Designing a minibinder against General stress protein 18

The target is General stress protein 18 from Lactobacillales: MAKVAVVLTDLFEDVEFTSPRDALVEAGHEVVVVGFEKGTTVTGKKEKASVEIDIGIDEANPKDFDALLIPGGYSPDQLRDDERFLDFVRHFSNEKKFIFSICHAPQLLVNADVIRGKDLTSVSQVSVDVKNAGGNFIDKAVVIDDSGLISSRTPDDLEDFNEAILNALNK

The starting binder is: NLEERVRMFKRDYRKAVEAYKRHAAMIVNHSKEDGNPELMKKQLRKAERRFEGRVERLLKKYLG

Predicted structure:
């Protein structure tokens, strides 16, 4: 059983949170939503998911978590403007913990400066940012880097993404 | 030292303002696509609160 942190705020891509969350919970893992303020509710950009923040970024100790999940949508673009979330992300990279990244999520990783020399994918709109930040962009449904960075592109990749996540956490 | 702390506060305050502007613009643009003015109002109030909290933390960090 792993404890997975999800960094999340408003206008996230609904299924990029709900799909991997459901897969992780069904497999017996714990999912903890880390956001700006505990107890507030964030809404997906398609208004299909409404999620209560389990713990605020100021209270979240990254050492308590085994892995990090970063859904896309407009959420990563908001989080990357806040140094507290960048520091939170850096812990997972520095400690060689799993980071599960989908769609626009690499916007956050770029600002945290944790992708240099790593293999990853993203939604096509972010691919230039990945390359400019020193990442090795690969256009595939799932890219697994030796560091534990596992990435996918869009909701169409979710089945493959969830499988890779569960396989990584079973090792 | 005070002059330097004020300079750093101003630098980071400008970053907070730009983040707030980007966040607000994102909310407005999304609302044009979605046509939901009540969600937009709620999101704009949240953006304002987030900005205010960020400024408060900067004041404590550099001038408190």

All structures and binding outcomes here are computed predictions, not laboratory measurements.

The starting binder is our first template, the design to beat. Its K46, on helix 2, forms a salt bridge with target D10 and a hydrogen bond to the backbone of target T41. Is K to H at position 46 predicted to be better, worse or a tie? Far worse. The variant has no reliable placement on the target. Histidine is shorter and mostly uncharged, and this template may be unable to spare the lysine's contacts.

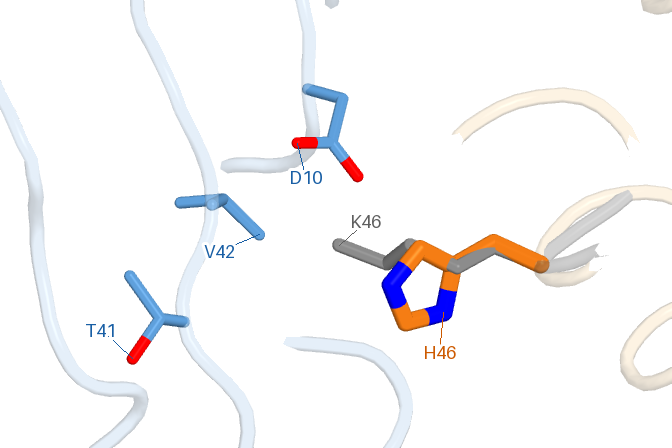
K to H at position 46, laid onto the template's pose, with the old side chain gray, the new one orange and target D10, T41 and V42 blue. Here and below, any dashes link polar atoms that lie close in one sampled model; the discussion ignores those that don't recur across predictions.

One turn away, binder Q43 rests against target D10 and hydrogen bonds to it. Does Q to N at position 43 lose predicted affinity? Yes, affinity is lost in the prediction. The pose becomes uncertain, perhaps because the shorter amide cannot make the same bond.

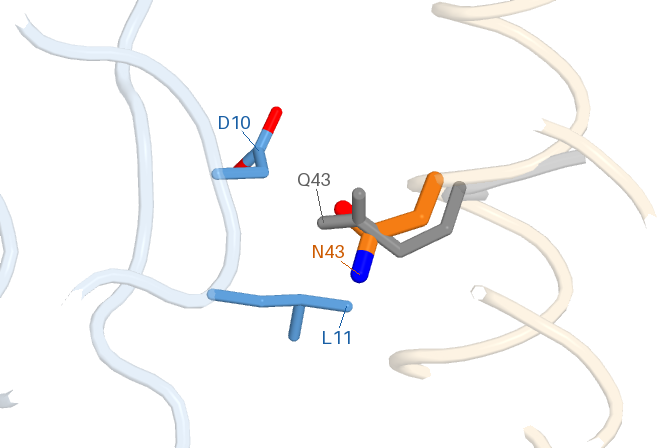
Q to N at position 43, beside target D10 and L11.

Binder R50, also on helix 2, hydrogen bonds to target T9 and Q78 and lies against F36. Does R to P at position 50 favor modelled binding or disfavor it? It strongly disfavors it, and no dependable pose emerges. Proline cannot supply those bonds and probably distorts the helix too.

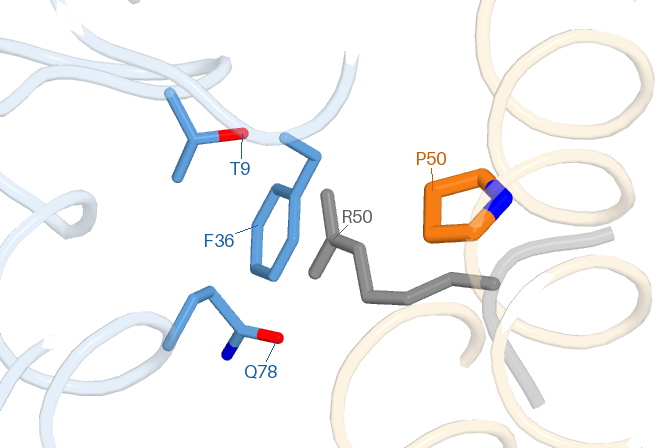
R to P at position 50, with target T9, F36 and Q78.

The next variant pairs R to M at position 50 with R to A at position 22, where the helix 1 arginine forms a salt bridge with target D81. What is the predicted verdict? Unfavorable: much weaker binding, with no settled pose. Both replacements suit a helix, so lost arginine contacts are the likely cause, though the cost cannot be divided between the mutations.

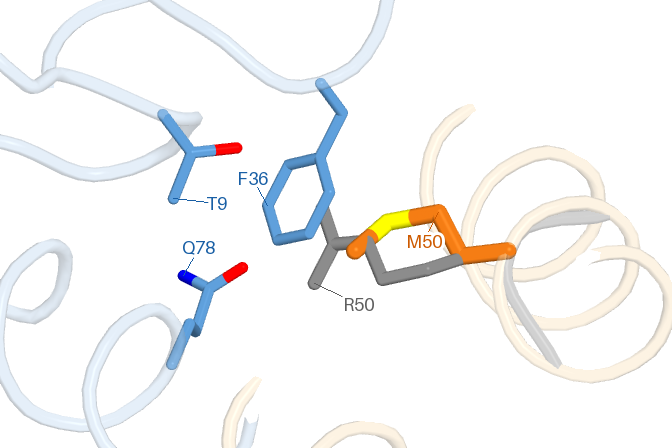
R to M at position 50, laid onto the template's pose near target T9, F36 and Q78.

On helix 1, binder A19 touches target D81. Is A to S at position 19 expected to improve binding, or is it a liability? It improves predicted binding greatly, and this variant becomes the template. Serine keeps the contact and adds a hydrogen bond to D81, a plausible gain from putting a small donor beside a carboxylate. Elsewhere, binder L39 now meets target T43, while binder H30 leaves target Y74.

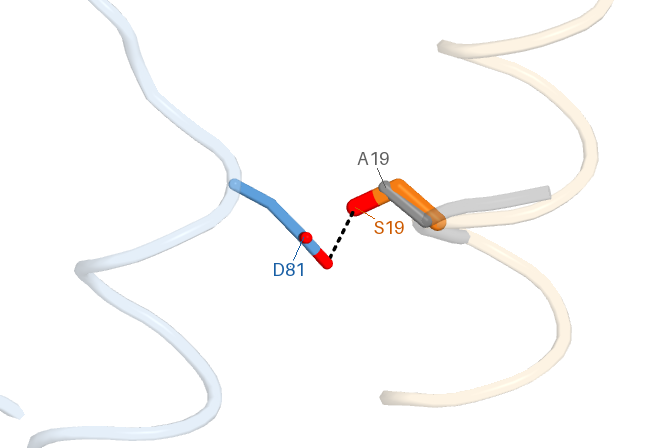
A to S at position 19, next to target D81.

In this template, binder H23 leans on target Q78 and hydrogen bonds to D81, while binder I27, also on helix 1, only grazes target L11. Does H to Y at position 23 with I to M at position 27 rate as better, worse or a tie? Far worse, by prediction. The binder cannot be placed with confidence. The larger tyrosine may crowd the site, but neither mutation is tested alone.

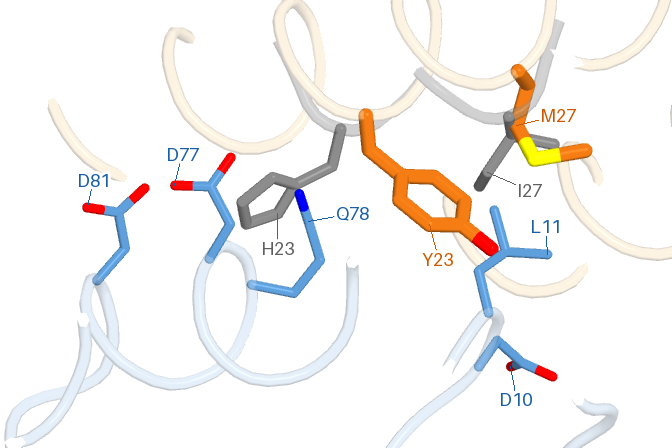
H to Y at position 23 and I to M at position 27, with target D10, L11, D77, Q78 and D81.

Binder R22 now forms salt bridges with target D77 and D81. Does R to P at position 22 cost predicted affinity? Yes, a great deal, and the pose is unresolved. Proline removes the positive charge facing these aspartates and probably disrupts helix 1 as well.

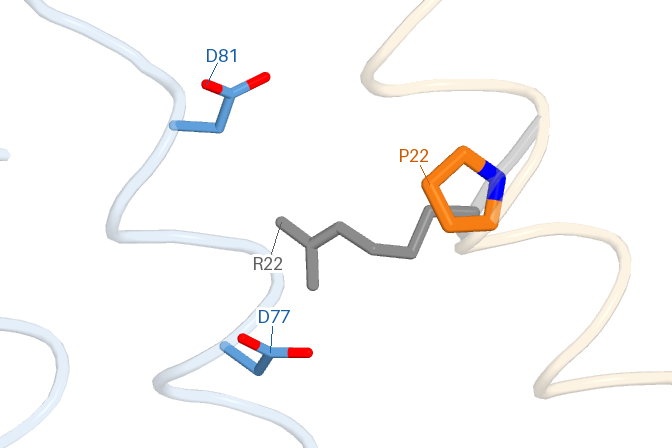
R to P at position 22, facing target D77 and D81.

In the binder's loop, N36 hydrogen bonds to target E47. On helix 2, binder R57 forms a salt bridge with target D82 and presses against the similarly charged R84. Do N to D at position 36 and R to A at position 57 together favor or disfavor computed binding? They disfavor it heavily, leaving no trustworthy pose. Repulsion between the new aspartate and target E47 could be responsible, as could the loss of the arginine's contacts.

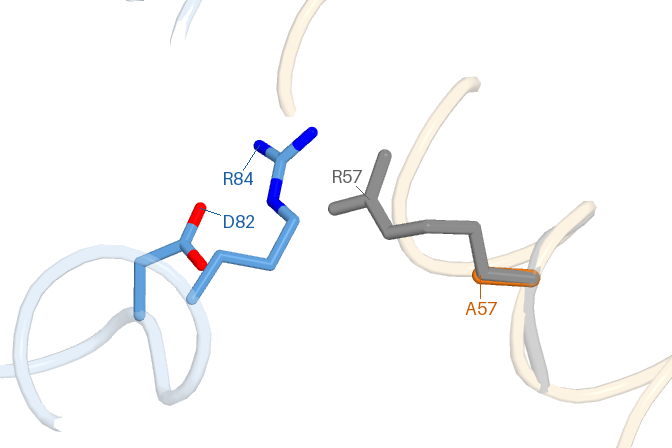
R to A at position 57, laid onto the template's pose by target D82 and R84.

Binder K46 still pairs with target D10 and bonds to the backbone of T41. What is the predicted verdict on K to H at position 46, now that the template carries S19? Favorable: much stronger binding, making this the new template. H46 hydrogen bonds to target D10 and sits against T40. Binder H23 gains a bond to the backbone of target Q78, and binder R54 loses its bond to the backbone of target D81.

The same mutation fares very badly in the starting binder, which differs only at position 19. One reading is that S19 steadies the interface enough for histidine to find its own contacts. A mutation's outcome can depend on the sequence it is made in.

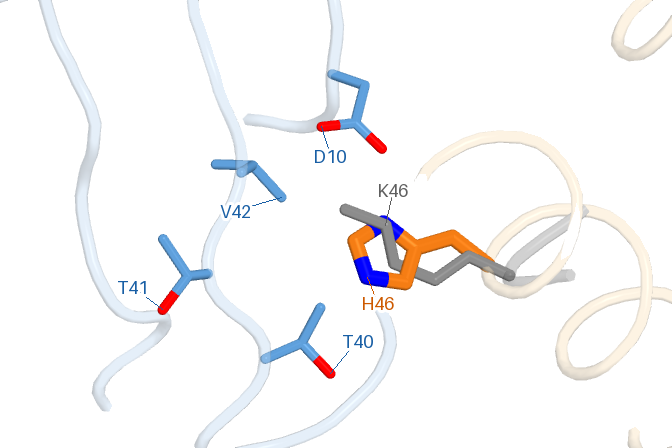
K to H at position 46, among target D10, T40, T41 and V42.

Near the start of helix 2, binder L39 lies against target T43 and E47. Is L to S at position 39 an improvement or a liability? Neither; it is predicted to be about neutral, and the template keeps leucine. Serine hydrogen bonds to target E47, and binder Q43 gains contact with target L11, which may offset the lost packing.

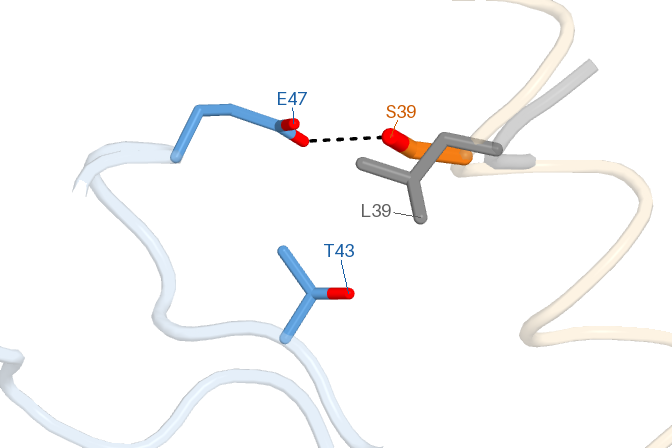
L to S at position 39, near target T43 and E47.

Binder H23 touches target Q78 and hydrogen bonds to its backbone and to D81. Is H to T at position 23 better, worse or a tie? A predicted tie, so H23 stays. Threonine retains only the packing against Q78, while binder R54 regains its bond to the backbone of target D81. The histidine's bonds appear dispensable here.

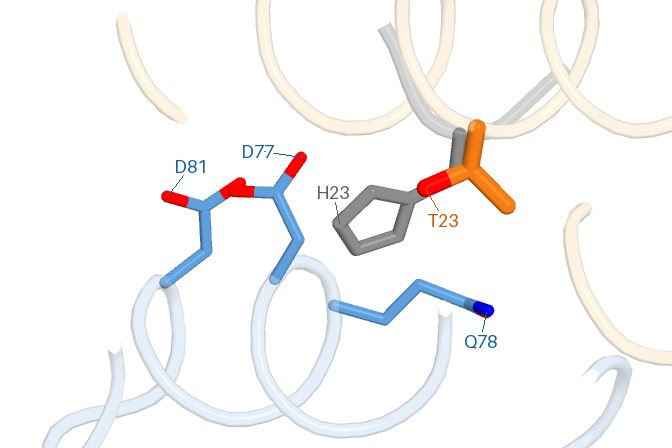
H to T at position 23, with target D77, Q78 and D81.

Besides its salt bridges to target D77 and D81, binder R22 now lies along D77 and bonds to its backbone. Does R to V at position 22 lose modelled affinity? Yes, it does. Valine makes no lasting contact with the target. Binder S19 also loses its packing against target D81, and binder H23 and R50 lose their bonds to target Q78 and T9, respectively. The arginine may therefore help seat other parts of the interface.

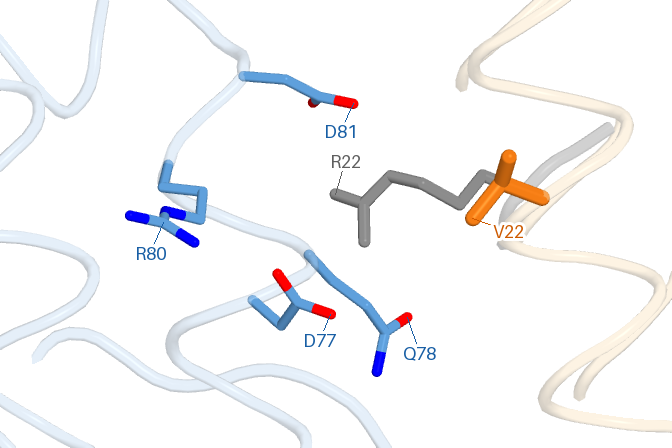
R to V at position 22, opposite target D77, Q78, R80 and D81.

Binder Q43 now touches target D10 without a hydrogen bond. Does Q to L at position 43 favor predicted binding or disfavor it? Neither, it seems, and the template is unchanged. Leucine contacts target D10 and L11. Binder K42 gains a bond to the backbone of target T41, while binder H23 loses its bond to target Q78 and binder M26 loses contact with target L11. Packing alone seems sufficient at position 43 in this template.

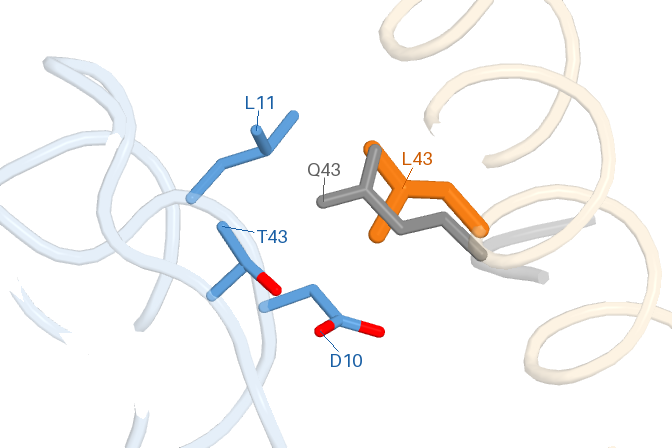
Q to L at position 43, with target D10, L11 and T43.

R to N at position 22 puts a polar amide in place of the arginine that pairs with target D77 and D81. What is the computed verdict? Unfavorable: weaker binding. Asparagine finds no stable partner on the target, and binder S19 again loses its packing against target D81. Polarity apparently cannot substitute for arginine's reach and charge.

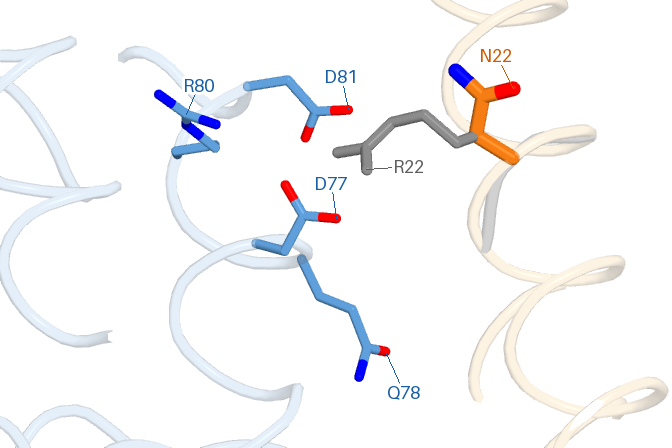
R to N at position 22, opposite target D77, Q78, R80 and D81.

Binder L39 contacts target T43 and E47, while binder R54, farther along helix 2, only brushes target D81. Is L to Y at position 39 with R to Q at position 54 an improvement or a liability? It is a severe predicted liability, and no clear pose remains. Since serine is tolerated at position 39, tyrosine's bulk is a reasonable suspect, but the glutamine may contribute.

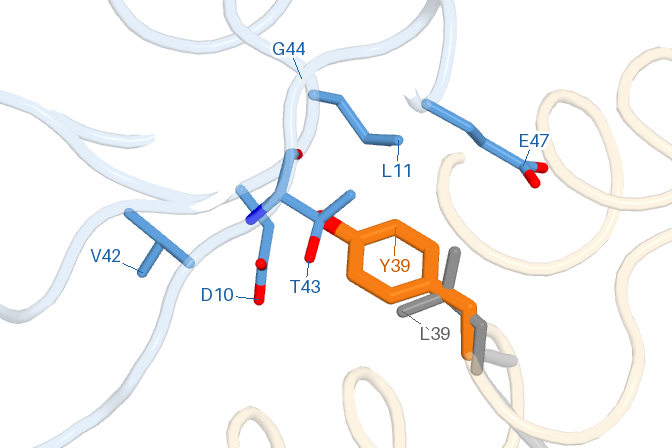
L to Y at position 39, laid onto the template's pose among target D10, L11, V42, T43, G44 and E47.

From helix 1, binder M26 spreads across target L11, Y74, D77 and Q78. Is M to L at position 26 better, worse or a tie? A tie in the prediction, so methionine stays. Leucine touches only Q78, and the contacts do not explain why that costs so little.

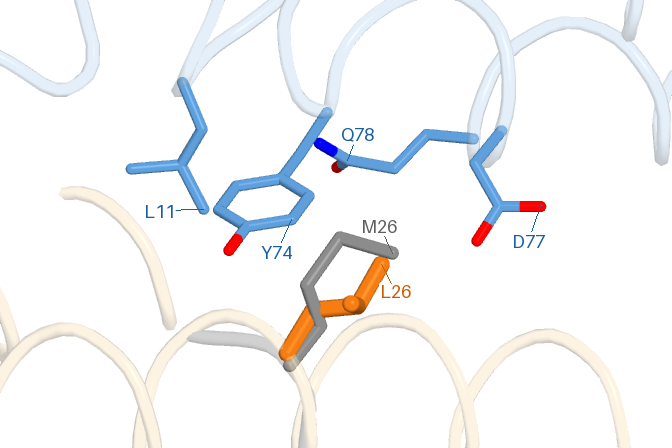
M to L at position 26, with target L11, Y74, D77 and Q78.

Binder R50 still bonds to target T9 and Q78 and rests on F36. Does R to S at position 50 lose predicted affinity? Yes, the loss is large, and the binder has no convincing placement. Serine is probably too short to span these partners, in keeping with the poor showing of the other variants lacking this arginine.

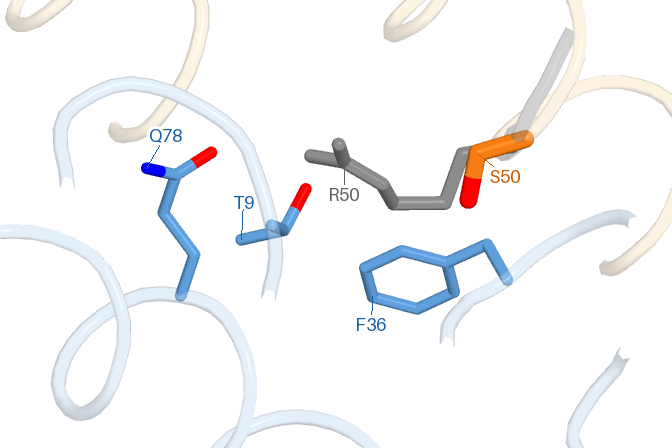
R to S at position 50, laid onto the template's pose near target T9, F36 and Q78.

At the end of helix 1, binder D34 has no consistent target contact, and binder R54 only skims target D81. Do D to T at position 34 and R to K at position 54 favor modelled binding or disfavor it? They favor it, and both enter the template. T34 nestles against target E47 and hydrogen bonds to it, while K54 holds no steady contact. Binder H23 loses its bond to the backbone of target Q78, and binder R50 its bond to target T9. Replacing a negative charge near E47 with a hydroxyl is the likelier source of the gain, although no variant separates the two mutations.

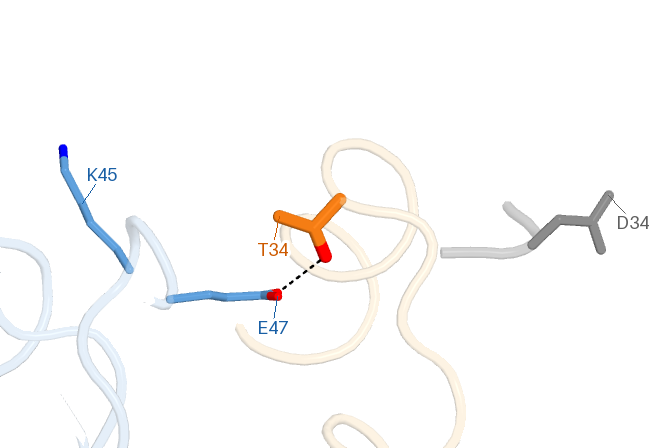
D to T at position 34, with the old binder laid onto the new pose beside target K45 and E47.

That variant is the best overall. It carries S19, T34, H46 and K54 and is predicted to bind far better than the start, with a confidently modelled interface.

Its sequence is: NLEERVRMFKRDYRKAVESYKRHAAMIVNHSKETGNPELMKKQLRHAERRFEGKVERLLKKYLG

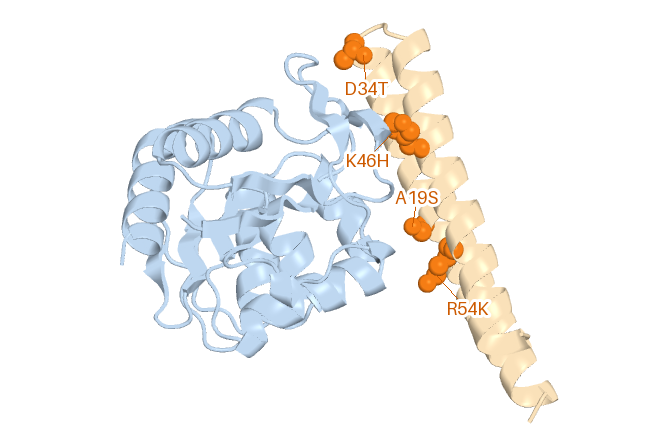
The final complex, with the target pale blue, the binder pale orange and the side chains that differ from the start as orange spheres.

So what does this target want from a binder? The predictions favor positive charge and hydrogen bond donors facing its acidic residues. On helix 1, that means a small hydroxyl at position 19 for target D81 and a long, positive arginine at 22 for target D77 and D81. On helix 2, they favor arginine at 50, reaching target F36 and Q78, and histidine at 46 against target D10 and T40, provided S19 is present. Around target E47, the best design offers the neutral polar side chains T34 and N36, though the evidence for each comes from paired mutations.

The packing positions have more latitude in the later templates, where threonine at 23, leucine at 26, serine at 39 and leucine at 43 are each tolerated without a predicted gain. The predictions argue against proline in the contact helices, shorter uncharged replacements for binder R22 or R50, and asparagine at 43, at least in the starting binder. Less certainly, because each is tried alongside another mutation, they also argue against tyrosine at 23 or 39, aspartate at 36 and alanine at 57.